Q: The target is the C-terminal region of a TonB protein from Prosthecobacter debontii: MLVGCTTNSALKMPQGVDNTYTRAYAEWQSYQKQGIPTQDPRIIKTVTPRMPESFLKRPHAKNKHTSVTVNVLAIINEQGTAEGIAIYGEGSEEFRPAIEKALRHWVFKPALLRGKPHTSCIKFPIRFVIR

The starting binder is a nanobody: EVQLVESGGGLVQTGDSLRLSCAASGSTSDIVNMAWFRQAPGKQRELVARVGFLGSTDYADFAKVRFTISRDTAKQTVYLQMSSLRPEDTAVYYCAVFSSSSSYWGQGTQVTVSS

In silico complex, binder last:
Amino acid sequence: MLVGCTTNSALKMPQGVDNTYTRAYAEWQSYQKQGIPTQDPRIIKTVTPRMPESFLKRPHAKNKHTSVTVNVLAIINEQGTAEGIAIYGEGSEEFRPAIEKALRHWVFKPALLRGKPHTSCIKFPIRFVIR
Amino acid sequence: EVQLVESGGGLVQTGDSLRLSCAASGSTSDIVNMAWFRQAPGKQRELVARVGFLGSTDYADFAKVRFTISRDTAKQTVYLQMSSLRPEDTAVYYCAVFSSSSSYWGQGTQVTVSS
């Protein structure tokens, strides 16, 4: 399974995601637009989420190169802990329990605003591959 | 469009406390952070404090101990509690709110601290 991390500001904000997450993401961008010194939150360590059993039972699961990308917005607190997530993309809610369980073991560096830890939102994809 | 109304300024004595309020109205759904700035005569405007959408705060060094910023999301209002006021805190205090694309500023409220 491949996991990518992106904080790329060019990524389109998703429709249908809880306003809390999209506003937290926009807040971080606003500080950068204001020219305030920032350091983005970063993913330091990951644990691979387990593929959901329900997805594995589908006909496509027999194809060795099937993949699914689930996009995640995570609120990272001042201690670098993920406090909550929003998930988006086709069929993505099926993956929520696996992603939440894995994220308990992930390690983040928190965002810094003027050198001080600041609660922020990070956006990243998780790619699930069937072998 | 966002409109801002500051209140709570005035003339006080050294050591007194004041609470400034700023109510935002209009198209407030896009506001992501709120702040207080101040400007004394002959000086540049400077940050006092800001508060993020999820409650994280950022204070100027002079404000860290004596001032507290807070926000009431239900009322779309930001507050600045000022304690142990000194003559050097005399300034016009400005409320500012920010969206991802725009900034909005209040007209300012005068705070004057006499010795």

With each chain numbered sequentially, not by an antibody scheme, how does the binder sit?

A: Its CDR1 lies along a helical stretch of the target, from R23 to Y31. CDR2 meets that stretch too, and reaches the target loop running from L113 to T119. CDR3 contributes F98, against target Q34. All structures and outcomes here are computed, not measured in experiments. Each mutant is made from the best design so far, called the template.

Q: Is binding impaired by S56W?

A: Yes, it's predicted to be severely impaired. In CDR2, S56 hydrogen-bonds to target E78 and T119 and rests against H118. Tryptophan may be too bulky to keep that polar arrangement, though the mutant has no reliable pose to confirm this.

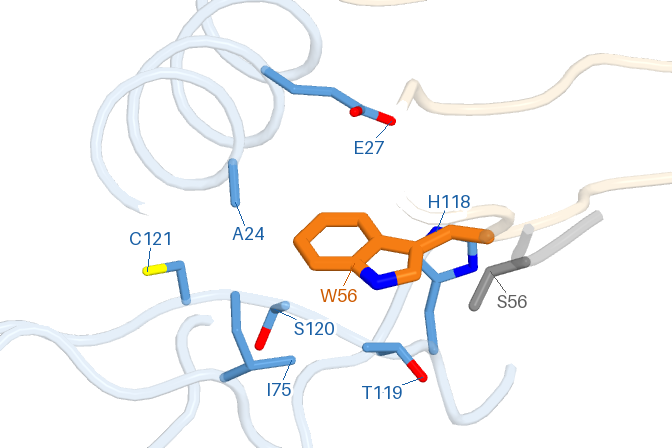
S56W near target E27, H118 and T119, with the old side chain gray, the new one orange and target residues blue. Throughout, dashed lines are the polar contacts of just the one model drawn; a bond that most other predictions lack is treated as absent in the text.

Q: Does R50I strengthen the binder's hold on the target?

A: No, predicted binding gets much weaker. R50 in CDR2 lies against target Y31, and with isoleucine the binder's placement becomes uncertain. Perhaps a short, branched side chain cannot reach the ring as arginine does.

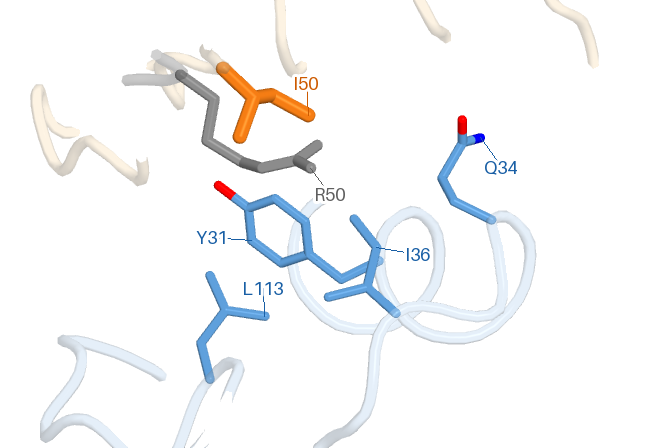
R50I with target Y31, Q34, I36 and L113.

Q: Is the interaction likely to be reinforced by S56Y?

A: No, likely badly undermined, with no dependable pose. Tyrosine keeps a hydroxyl but carries it much farther out than serine, probably out of position for the bonds to target E78 and T119.

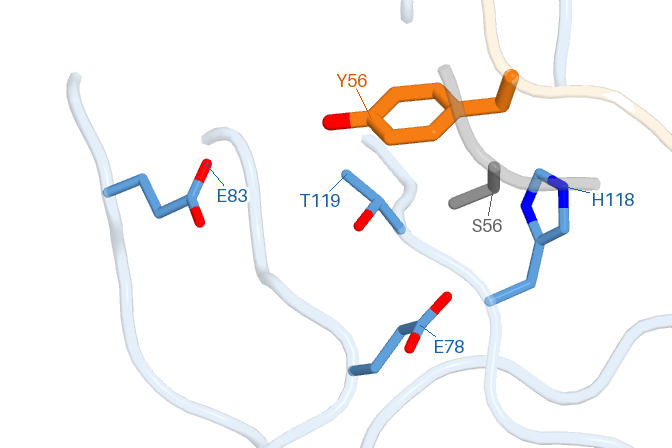
S56Y with target E78, E83, H118 and T119.

Q: Does binding suffer with N33E?

A: Yes, heavily, in the prediction. N33 in CDR1 hydrogen-bonds to target S30 and touches Y31. The mutant's contacts can't be trusted, but glutamate gives up the amide's hydrogen-bond donor and brings a negative charge near target E27, which may repel it.

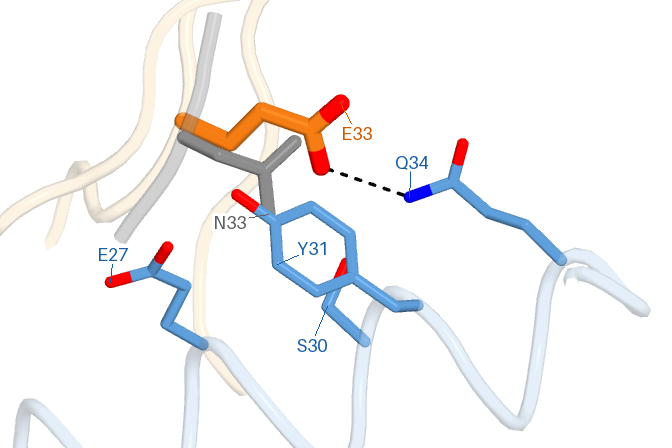
N33E with target E27, S30, Y31 and Q34.

Q: Does G52D tighten the hold?

A: No, the modelled hold is far weaker, and no clear binding mode emerges. G52 in CDR2 only grazes target E27 and Y31. Glycine has no side chain, so aspartate may crowd this spot, besides putting one acid near another.

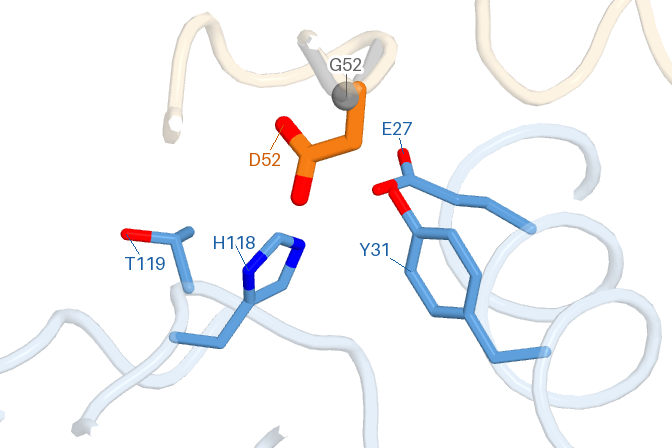
G52D laid onto the template's pose, with target E27, Y31, H118 and T119.

Q: Is V32L likely to reinforce the interaction?

A: Yes, it's predicted to be reinforced, and this mutant becomes the template. Like valine, leucine at this CDR1 position lies against target R23, A26 and E27. Its longer reach may fit better over the alanine and the carbon stems of the charged residues. Nearby, binder N33 switches its hydrogen bond from target S30 to E27, binder F98 leaves target Q34, and binder R71 is no longer close to the like charge of target R23.

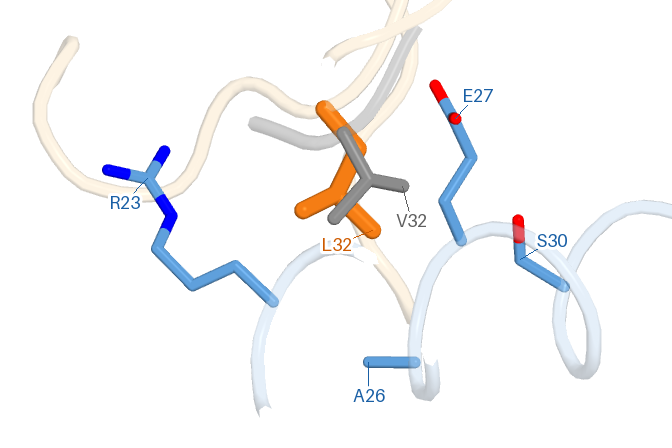
V32L with target R23, A26, E27 and S30.

Q: On the V32L template, is binding impaired by D58W?

A: Yes, it's expected to be greatly impaired. D58 in CDR2 sits against target L113 and R114 and forms a salt bridge with the arginine. Tryptophan cannot supply that charge, which may be why the binder no longer docks convincingly.

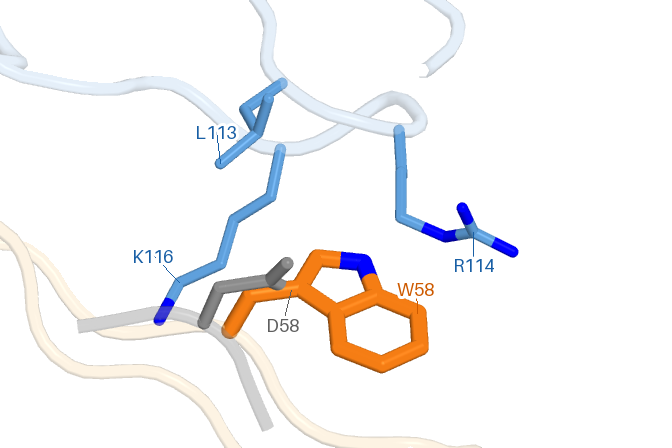
D58W with target L113, R114 and K116.

Q: Does F53I strengthen binding?

A: Yes, it strengthens predicted binding, making V32L/F53I the template. In CDR2, phenylalanine covers target T20, R23 and A24. Isoleucine lets go of T20 but keeps the others, along with the backbone hydrogen bond to target E27. Binder N33 loses its bond to target E27, and binder S56 its bonds to target E78 and the T119 backbone. A smaller hydrophobic group may suit the helix, but the contacts alone don't explain the gain.

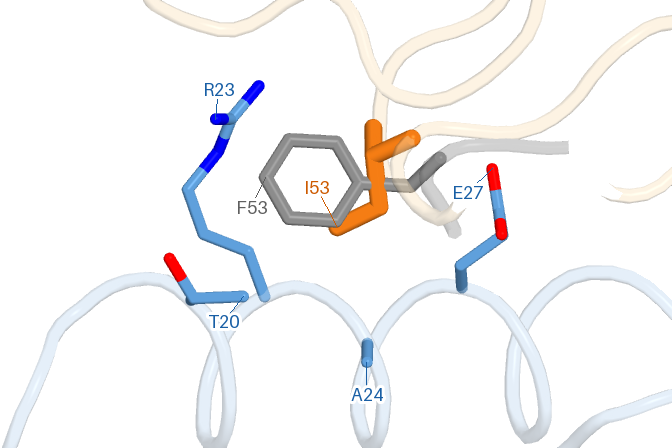
F53I with target T20, R23, A24 and E27.

Q: Is the interaction likely to be reinforced by L54V/D58F?

A: No, it's predicted to be sharply undermined, leaving the pose in doubt. In the template, L54 reaches target A24 and I75, while D58 pairs with target R114. Valine shortens that hydrophobic reach and phenylalanine removes the charge, so either or both could be responsible.

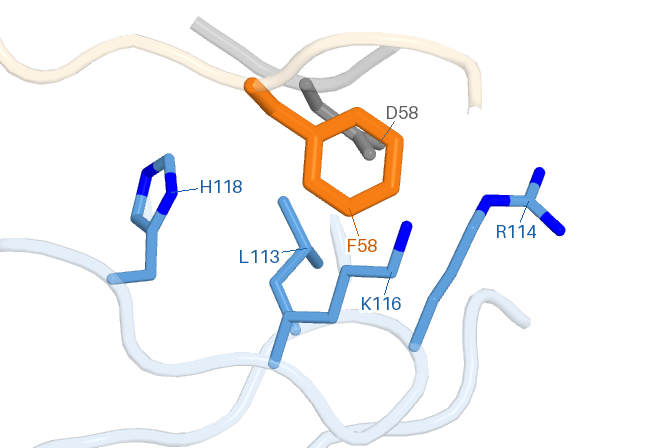
D58F with target L113, R114, K116 and H118.

Q: Is binding harmed by L32Q?

A: Yes, computed binding falls steeply, and the mutant can't be placed reliably. Glutamine is near leucine in size but ends in a polar amide. With leucine also beating valine, this suggests that the patch formed by target R23, A26 and E27 prefers ample nonpolar cover.

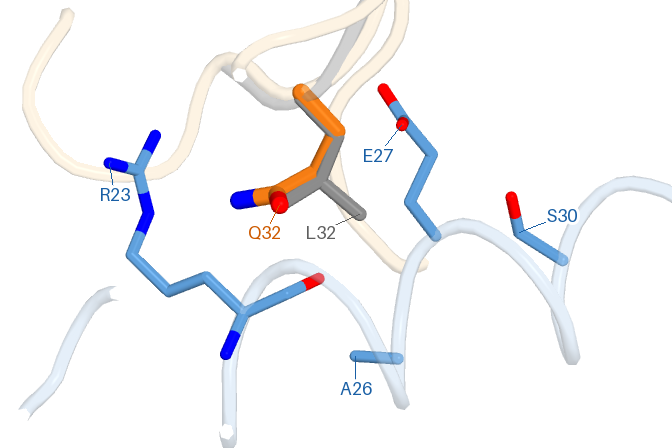
L32Q laid onto the template's pose, with target R23, A26, E27 and S30.

Q: Does I31F give the binder a firmer hold?

A: No, predicted binding stays roughly where it was, so the template keeps I31. This CDR1 residue hydrogen-bonds to target R23 through its backbone, and phenylalanine does the same. The side chain appears to matter little.

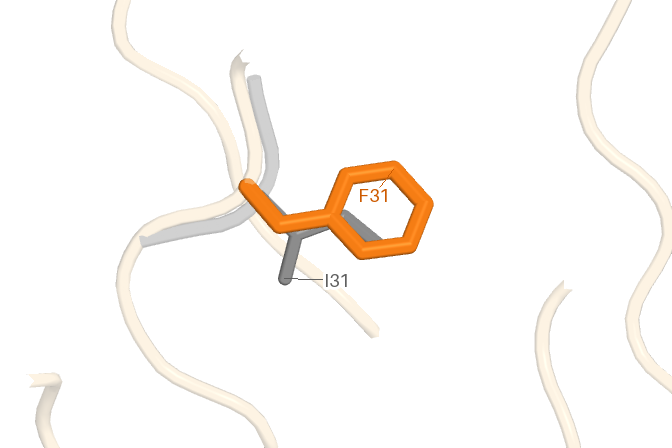
I31F, with no target residue close enough to be drawn.

Q: Is S29K likely to reinforce the interaction?

A: No, it's likely left as is, and the mutation isn't kept. Serine and lysine alike only brush target R23 from this CDR1 position, which seems too peripheral in the template for the added charge to count.

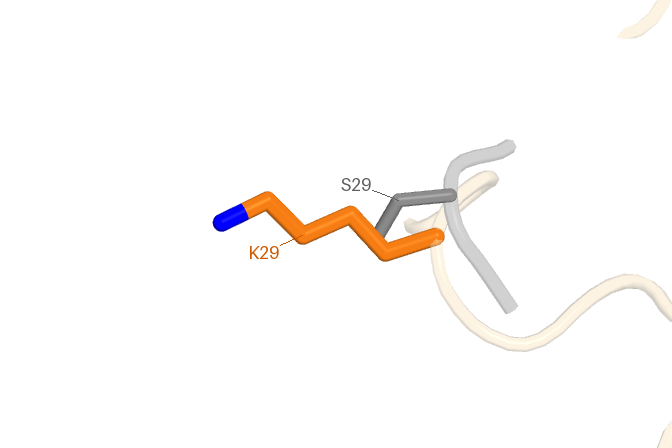
S29K, with no target residue near enough to show.

Q: Is binding impaired by G52W?

A: Yes, drastically, according to the prediction, and no credible pose remains. Glycine's light contact with target E27 and Y31 need not mean there is room to fill. Since neutral tryptophan and charged aspartate both fare badly, crowding or a need for glycine's backbone flexibility is more plausible than charge alone.

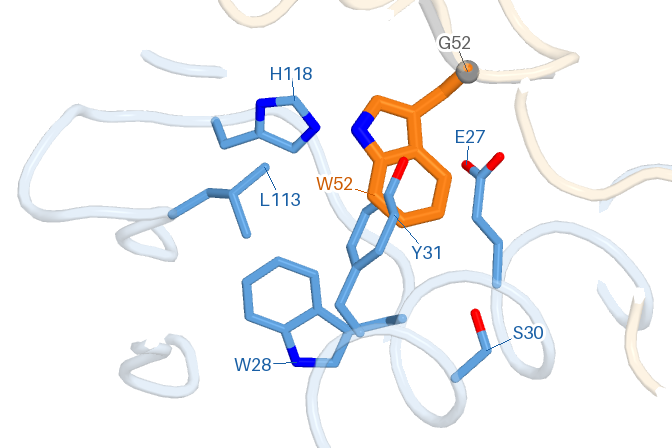
G52W laid onto the template's pose, with target E27, W28, Y31 and H118.

Q: Does T57N/D58N strengthen the hold?

A: No, modelled binding gets much weaker. Binder position 57 merely trades a faint contact with target H118 for one with E78. Binder N58 hydrogen-bonds to target R114 and the L113 backbone, but the salt bridge is gone, as is the backbone bond from binder Y59 to R114. Regained bonds from binder N33 and S56 to target E27 and E78, respectively, don't compensate. Lost charge would fit every mutant at 58, although this pair doesn't isolate it.

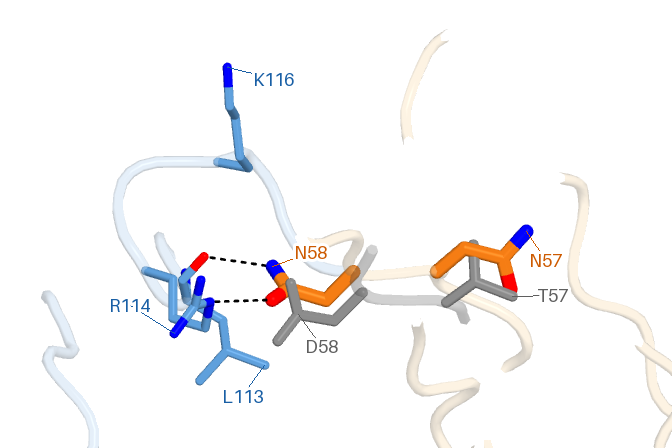
T57N/D58N with target L113, R114 and K116.

Q: Is the interaction likely to be reinforced by I53V/S56Q?

A: Yes, it's expected to be reinforced, and both mutations join the template. V53 rests on target R23 and E27 instead of R23 and A24, keeping its backbone bond to E27. Q56 stays against target H118 and adds hydrogen bonds to E27 and the T119 backbone. Slender, flexible and polar, glutamine seems able to link helix and loop where the aromatic rings may not fit.

Elsewhere, binder D58 packs less against target R114 but gains a salt bridge to K116. That target lysine loses its bridge to binder D61 and its closeness to the like charge of binder K64. Binder L47 and F98 now touch target R114 and Q34, respectively. Neither mutation can be credited alone.

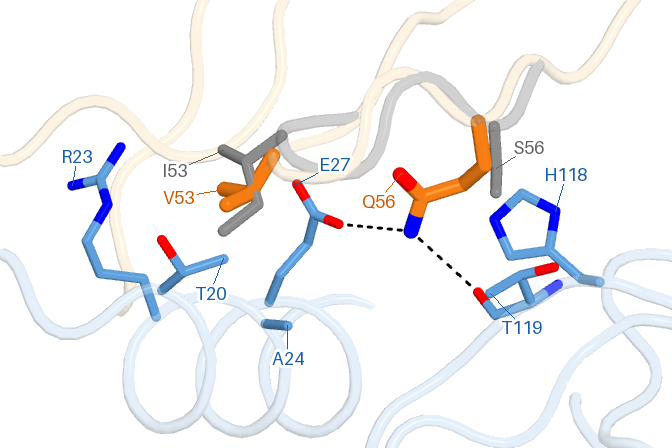
I53V/S56Q with target R23, A24, E27, H118 and T119.

Q: Does binding suffer with G52V/Q56A?

A: Yes, predicted binding is far poorer, with no trustworthy pose, so the template stands. Alanine cannot make glutamine's side-chain bonds to target E27 and T119, and valine adds bulk where other replacements for glycine fare badly. Their effects can't be separated.

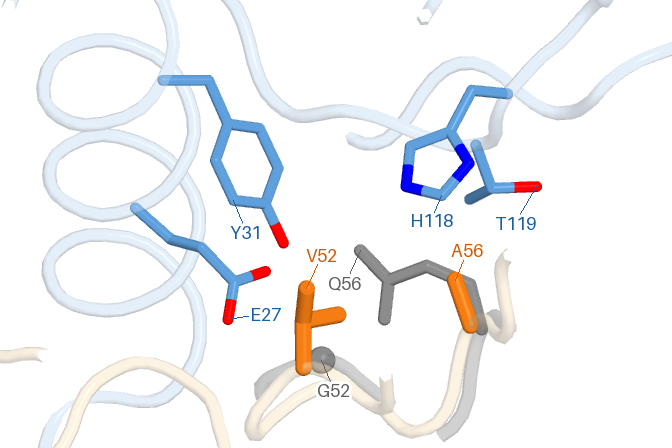
G52V/Q56A laid onto the template's pose, with target E27, Y31, H118 and T119.

Q: Which design comes out best overall?

A: The one carrying V32L/F53V/S56Q relative to the start. It is predicted to bind far better than the starting nanobody, with a confidently modelled interface. Its sequence is: EVQLVESGGGLVQTGDSLRLSCAASGSTSDILNMAWFRQAPGKQRELVARVGVLGQTDYADFAKVRFTISRDTAKQTVYLQMSSLRPEDTAVYYCAVFSSSSSYWGQGTQVTVSS

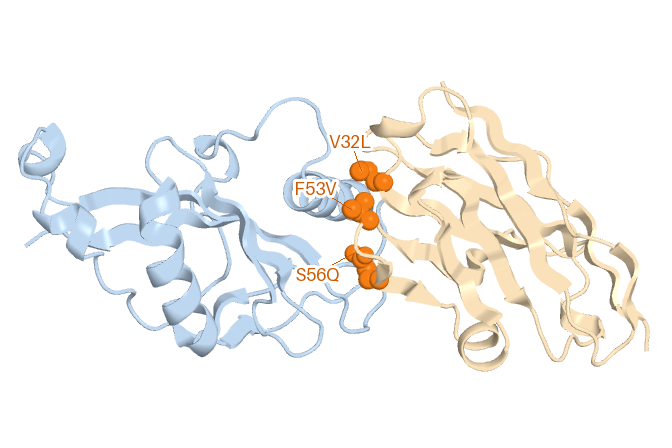
The final complex, with the target pale blue, the binder pale orange and side chains that differ from the start as orange spheres.

Q: So what does this target want from a binder?

A: Along the target helix from R23 to E27, the predictions favor aliphatic side chains: leucine at binder position 32, and a compact, branched residue at 53, whose backbone bonds to target E27. Binder L54 covers target A24 and I75, while binder N33 and R50 meet target Y31 and are best retained. Toward the target loop, they favor a slim polar residue at binder 56, with glutamine doing well alongside V53, and aspartate at 58 to pair with target R114 and K116.

They disfavor replacing binder G52, putting tryptophan or tyrosine at 56, or removing the charge at 58, as well as glutamine at 32, glutamate at 33 and isoleucine at 50. The mutations at binder 29 and 31 make little predicted difference, suggesting that the gains lie in side chains that face the helix and loop directly.